Scientist: How can a nanobody grip a surface where greasy and aromatic side chains lie among charged ones, across helix, loop and strand? The target is a DUF952 domain-containing protein from Synchytrium endobioticum.

Target sequence: MNEPRNQPAYLYKILSKSDYLAFASLRSSPYAGTIHDGKDGFIHLSTSKQIPTTLKKFYSEESVEKYDKLTSRSIAQEPDIATESQVWIVQLSYKAVKKDVTWEGGEDEDSRFPHIYGTVSPINDVIDILHIRRKDDGCFELVTELEF

Starting nanobody, numbered sequentially along the chain: QVQLQESGGGLVQPGGSLRLSCAASGLDLLLFRSGWFRQAPGKEREFVAMIMLINGRTDYADSVKGRFTISRDNGKNTVYLQMDSLKPEDTAVYYCAAILPSDSFTSREGEIVSWGQGTQVTVSS

Computed backbone of the complex, before any changes:
Amino acid sequence: MNEPRNQPAYLYKILSKSDYLAFASLRSSPYAGTIHDGKDGFIHLSTSKQIPTTLKKFYSEESVEKYDKLTSRSIAQEPDIATESQVWIVQLSYKAVKKDVTWEGGEDEDSRFPHIYGTVSPINDVIDILHIRRKDDGCFELVTELEF
Amino acid sequence: QVQLQESGGGLVQPGGSLRLSCAASGLDLLLFRSGWFRQAPGKEREFVAMIMLINGRTDYADSVKGRFTISRDNGKNTVYLQMDSLKPEDTAVYYCAAILPSDSFTSREGEIVSWGQGTQVTVSS
């Protein structure tokens, strides 16, 4: 569990268009995460403080090109990364999902990431949705500071 | 399968009122923008009204501001268009649409993921 001392009010999920549509088509049905989450065996979530780094590391055009070359896999096998000009950032209530969150990774409290071994309820757990577009420089950047 | 079904169209006199309904299945309208467009004979389909469902923010075409009101019932997965003070120029087929959320664009520029089949509104002169 390794819950941080300074608990967030919200957790965030970055979704491609196809992942957002899948998320939004479930109504009361549980959501088990993206294809990438399925390969790792849990749903990756982020705090507001982790989102800028996640966008820079995994969603810049430079990072996507590097991933394709390193894996020898076509980006088409990982479609959410390679072709995205837009993402949706889903804000979830931490209070609603807290019992299912495991904080993992890193060497200290600020390095740990929230993971869900299980599912999220799209209708019950979502507080708000932010949409952002890839900038001309190939990066996604927040125009508004996300609430912790 | 995603489906949007409009209802509530009909024939009405100028100055009259109608209430259109759009019921959704296969998607949760709360997680989308939902809106109304209309198409008169021989014209392009045009934006009428939109609601961003999660926060309730609305947008309207200038031609309908003050006369039309968009609203929602999240429990019924349904969006409504109350049309008051109807004019002959409001005559059109009215379409419901589900639109991907966008805070950086007007409701008119969002990507539409589903259209309804349309309902005819006729305002007799």

Colleague: CDR1 lies against the target's helical L21, F23 and A24, CDR2 touches D128, and CDR3 reaches K17, Y20 and W88. All structures and binding changes here are computed, with none confirmed by measurement.

Scientist: Is L30R, in CDR1, deleterious to binding?

Colleague: No, it is predicted to be advantageous. The leucine has no steady contact, whereas arginine hydrogen-bonds to the backbone of the target's P122 and I123 and rests against I123. Its long, polar side chain probably suits that loop's carbonyls. Although binder L100 loses contact with target L21, this variant becomes the working design.

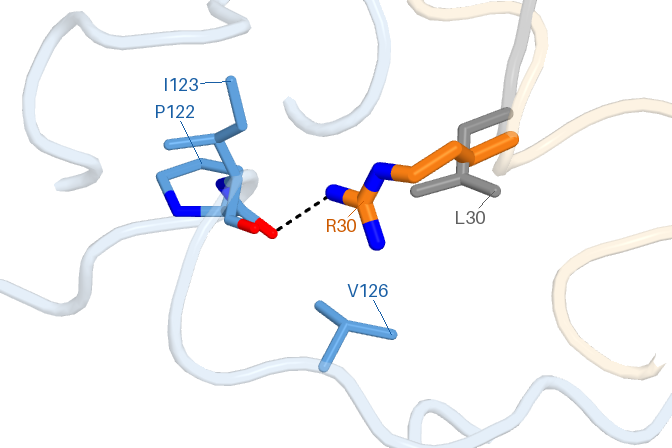
L30R near target P122, I123 and V126, with the old side chain gray, the new one orange and target residues blue. These views use one predicted model apiece and draw its polar contacts as dashes; the text goes by what most predictions agree on, which may be fewer bonds.

Scientist: What does P101F, in CDR3, do to complex formation?

Colleague: It is predicted to disfavour it strongly. Proline nestles against the target's Y20, W88 and I129, with its backbone hydrogen-bonded to W88. Phenylalanine yields no reliable pose, perhaps because it is too bulky or lets the loop flex. Proline stays.

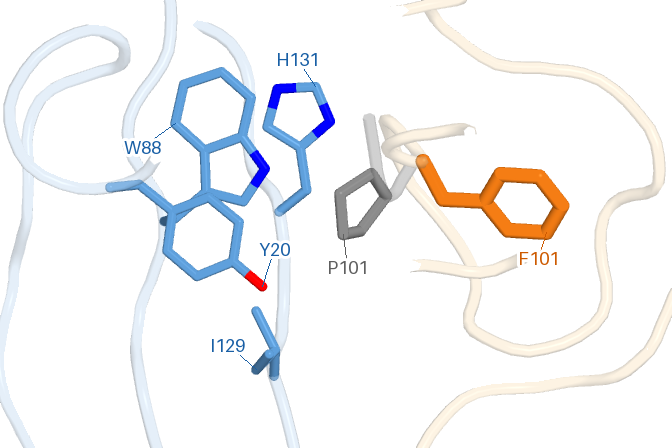
P101F with target Y20, W88, I129 and H131.

Scientist: Do L31V in CDR1 and D103S in CDR3 together make the binder stickier?

Colleague: No, far less sticky in the prediction. L31 touches the target's F23, A24 and I129, and its backbone bonds to Y20, while D103's backbone bonds to target H131. The variant has no dependable placement, and neither mutation can be blamed alone. Both are dropped.

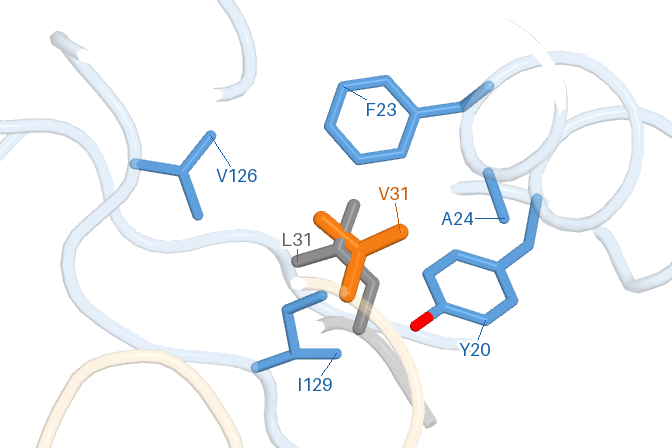
L31V with target Y20, F23, A24 and I129.

Scientist: Would E111Q, in CDR3, tighten or loosen the grip?

Colleague: Loosen it, by the prediction. Glutamate forms a salt bridge with target K17. Glutamine still touches and hydrogen-bonds to the lysine, but lacks the charge, which probably matters. Elsewhere, binder R30 loses target P122, and binder I54 loses V126. Glutamate stays.

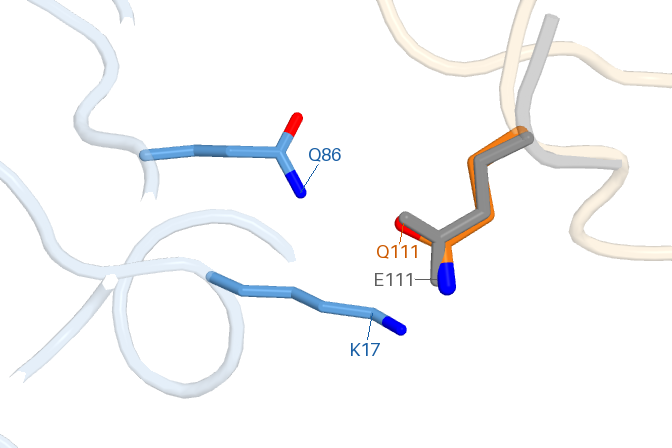
E111Q with target K17 and Q86.

Scientist: Is binding lost with L31P?

Colleague: Yes, predicted binding declines sharply, and no credible pose emerges. Proline cannot match leucine's reach toward the target's F23, A24 and I129, and it may bend the backbone that bonds to Y20. The mutation is discarded.

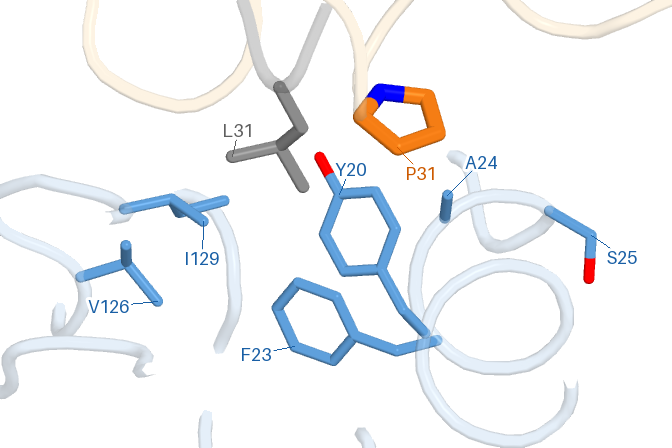
L31P with target Y20, F23, A24 and I129.

Scientist: Your verdict on L27F, in CDR1: tighter, looser or the same?

Colleague: Looser, as modelled. Both side chains only graze the target's A24, S25 and R27, so direct contacts don't explain it. Binder R30 loses its bond to P122 and binder V113 leaves L21, hinting at an indirect disturbance. Leucine remains.

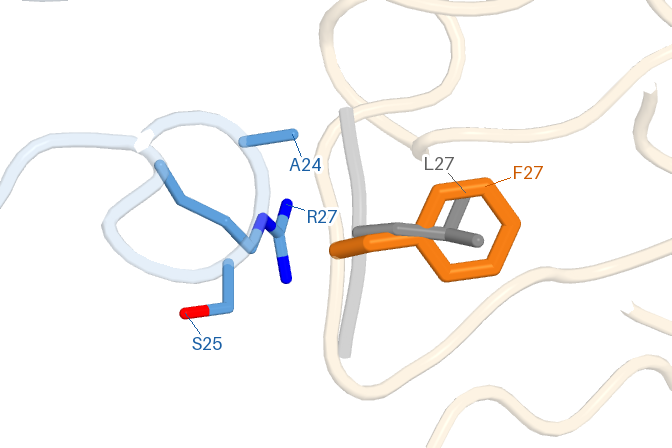
L27F with target A24, S25 and R27.

Scientist: Is D103Y deleterious?

Colleague: Yes, severely so in the prediction, with no trustworthy pose. Aspartate bonds to target H131 through its backbone, which tyrosine could also supply, so that contact doesn't explain the result. The small acidic side chain may help shape CDR3, and it is kept.

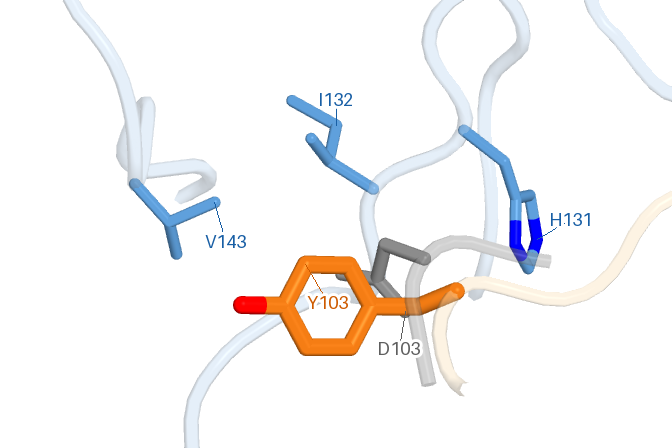
D103Y with target H131, I132 and V143.

Scientist: How do F32Q in CDR1 and L100Q in CDR3 affect complex formation?

Colleague: It is predicted to be heavily disfavoured. F32 lies on the target's L21 and A24, and L100 on K17, Y20 and W88. Neither glutamine holds a steady contact. The binder shifts, gaining a backbone bond from S102 to target H131 but losing those to A24 and Y20. Polar amides probably suit this greasy patch poorly, though their effects cannot be separated. Neither is kept.

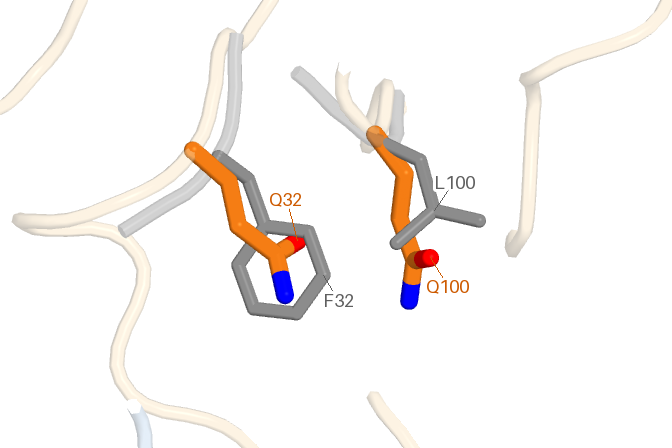
L100Q and F32Q, with the old binder laid onto the new pose and no target residue close enough to draw.

Scientist: Does L31G make the binder stickier?

Colleague: No, it is expected to be much less sticky, and its placement is uncertain. Glycine leaves nothing to cover the target's F23, A24 and I129. Alongside the proline result, this suggests that leucine's hydrophobic bulk matters, so it stays.

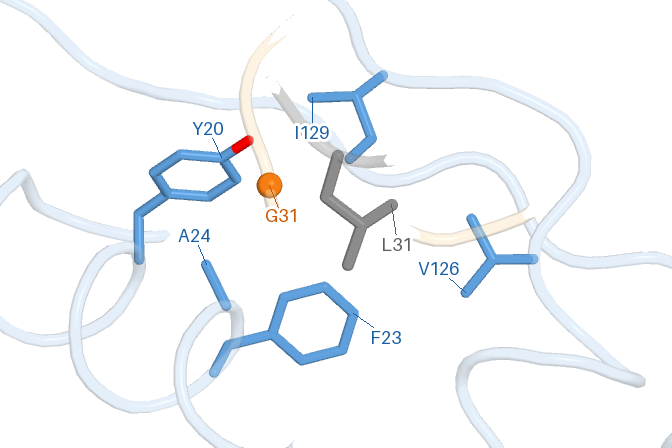
L31G with target Y20, F23, A24 and I129.

Scientist: Would N55R, in CDR2, tighten or loosen the grip?

Colleague: Tighten it, the prediction says. Asparagine has no lasting contact, while arginine forms a salt bridge with target D128, plausibly supplying both reach and complementary charge. Binder I54 now touches D128 too, and the backbone of framework N74 bonds to target R27. This becomes the working design.

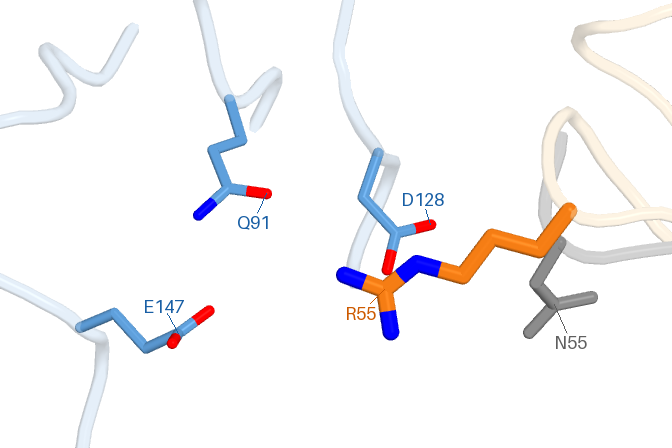
N55R with target Q91, D128 and E147.

Scientist: Is binding lost with I54V, next door?

Colleague: Yes, computed binding declines. Isoleucine spans the target's V126, I127 and D128, whereas valine touches only I127. Being one carbon shorter apparently leaves this stretch less well covered, so isoleucine stays.

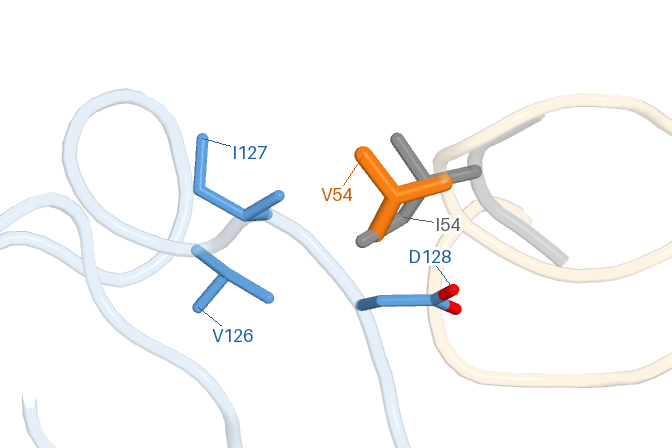
I54V with target V126, I127 and D128.

Scientist: And the verdict on E111Q, now with R55 present?

Colleague: Much looser, in the prediction. Glutamine still touches target K17, but the salt bridge goes and this time no hydrogen bond replaces it. That again points to the charge, and glutamate is retained.

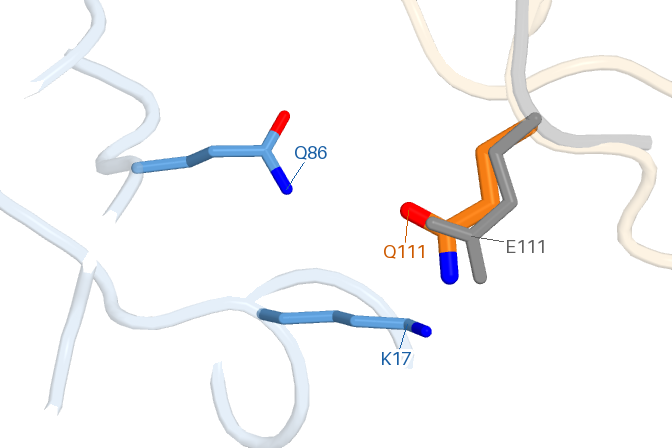
E111Q with target K17 and Q86.

Scientist: Is D28W in CDR1, combined with E111Y, deleterious?

Colleague: Yes, it is predicted to be highly deleterious. D28 has a salt bridge with target R27 and a backbone bond to A24, while tryptophan simply leans on L26. Tyrosine abandons K17 and only brushes Q86 and R133. The pose moves, with binder R30 trading P122 for I123 and binder L31 trading I129 for P122. Removing both salt bridges may contribute, but the mutations' shares are unknown. Both are dropped.

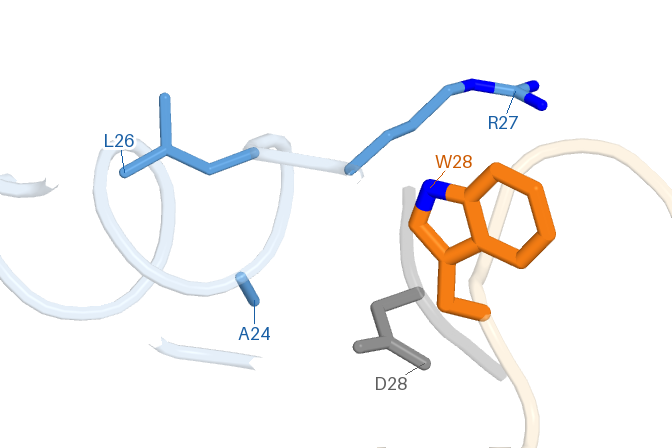
D28W with target A24, L26 and R27.

Scientist: What about complex formation with D28N plus L53P in CDR2?

Colleague: It is predicted to be favoured. Asparagine gives up the salt bridge but still touches target R27, keeps the backbone bond to A24 and adds a hydrogen bond to L26's backbone. L53 hardly touches target I129, and proline has no steady contact, though it might reshape CDR2. Binder R30 gains V126's backbone, and I54 swaps D128 for I129, while binder L31 loses I129 and framework N77 loses a bond to R27. Neither mutation can take sole credit, and both enter the working design.

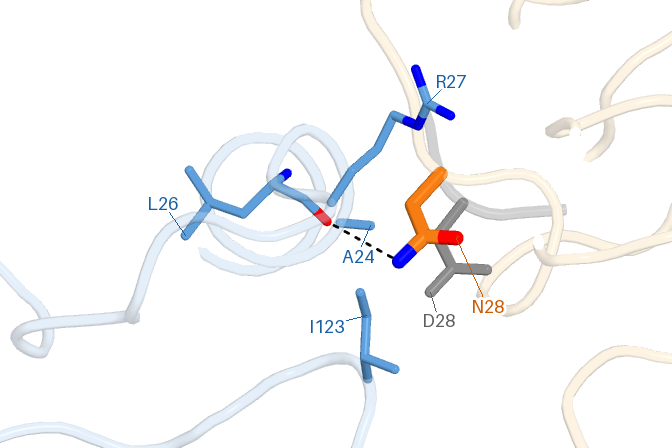
D28N with target A24, L26, R27 and I123.

Scientist: Does R30K make the binder stickier?

Colleague: No, about equally sticky as modelled. Arginine bonds to the backbone of the target's P122, I123 and V126, and lysine only to that of I123. A long, positive donor reaching this loop may be enough. Arginine stays.

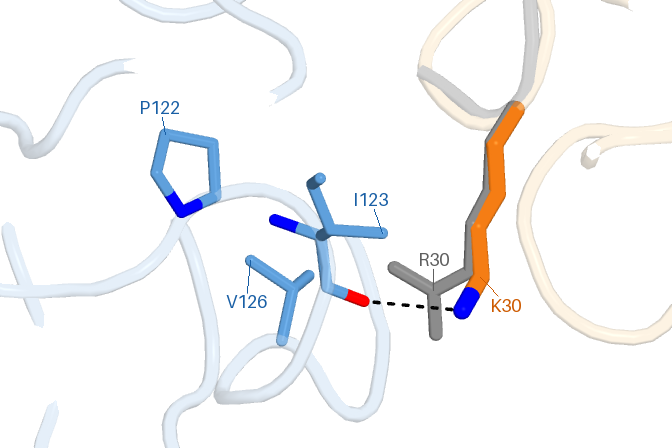
R30K with target P122, I123 and V126.

Scientist: Would F32D tighten or loosen the grip?

Colleague: Loosen it greatly, by the prediction, leaving no convincing pose. Phenylalanine covers the target's L21 and A24, where a carboxylate would probably shed water without finding a partner. Phenylalanine remains.

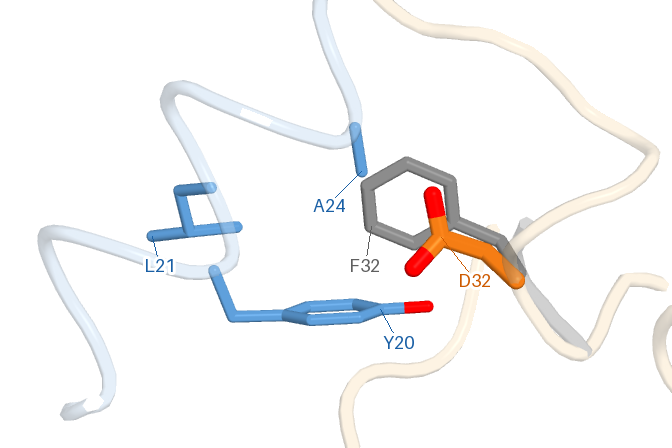
F32D laid onto the earlier design's pose, with target Y20, L21 and A24.

Scientist: Which design comes out best overall?

Colleague: The one carrying D28N, L30R, L53P and N55R. It is predicted to bind far better than the start, with a confidently modelled interface, although R55's salt bridge is no longer among its steady contacts.

Final sequence: QVQLQESGGGLVQPGGSLRLSCAASGLNLRLFRSGWFRQAPGKEREFVAMIMPIRGRTDYADSVKGRFTISRDNGKNTVYLQMDSLKPEDTAVYYCAAILPSDSFTSREGEIVSWGQGTQVTVSS

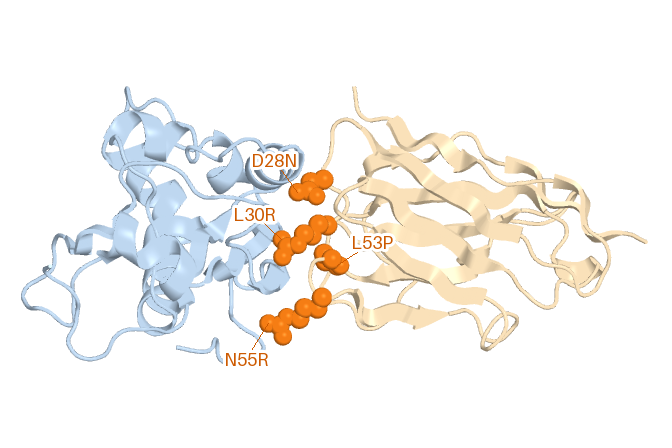
The final complex, with the target pale blue, the binder pale orange and side chains that differ from the start as orange spheres.

Scientist: So what does this target want from a binder?

Colleague: The predictions favour a hydrophobic centre, with binder L31, F32 and probably L100 against the target's Y20 to A24 helix, P101 against W88, and I54 along the V126 to I129 stretch. Around it, they favour glutamate at binder position 111 for target K17, arginine or lysine at 30 for the loop backbone, arginine at 55 near D128, and aspartate retained at 103. Asparagine at 28 is favoured alongside proline at 53, so that salt bridge to R27 appears dispensable. They argue against shrinking 31 or 54, putting a negative charge at 32, neutralising 111, and the aromatic replacements tried at 27, 101 and 103.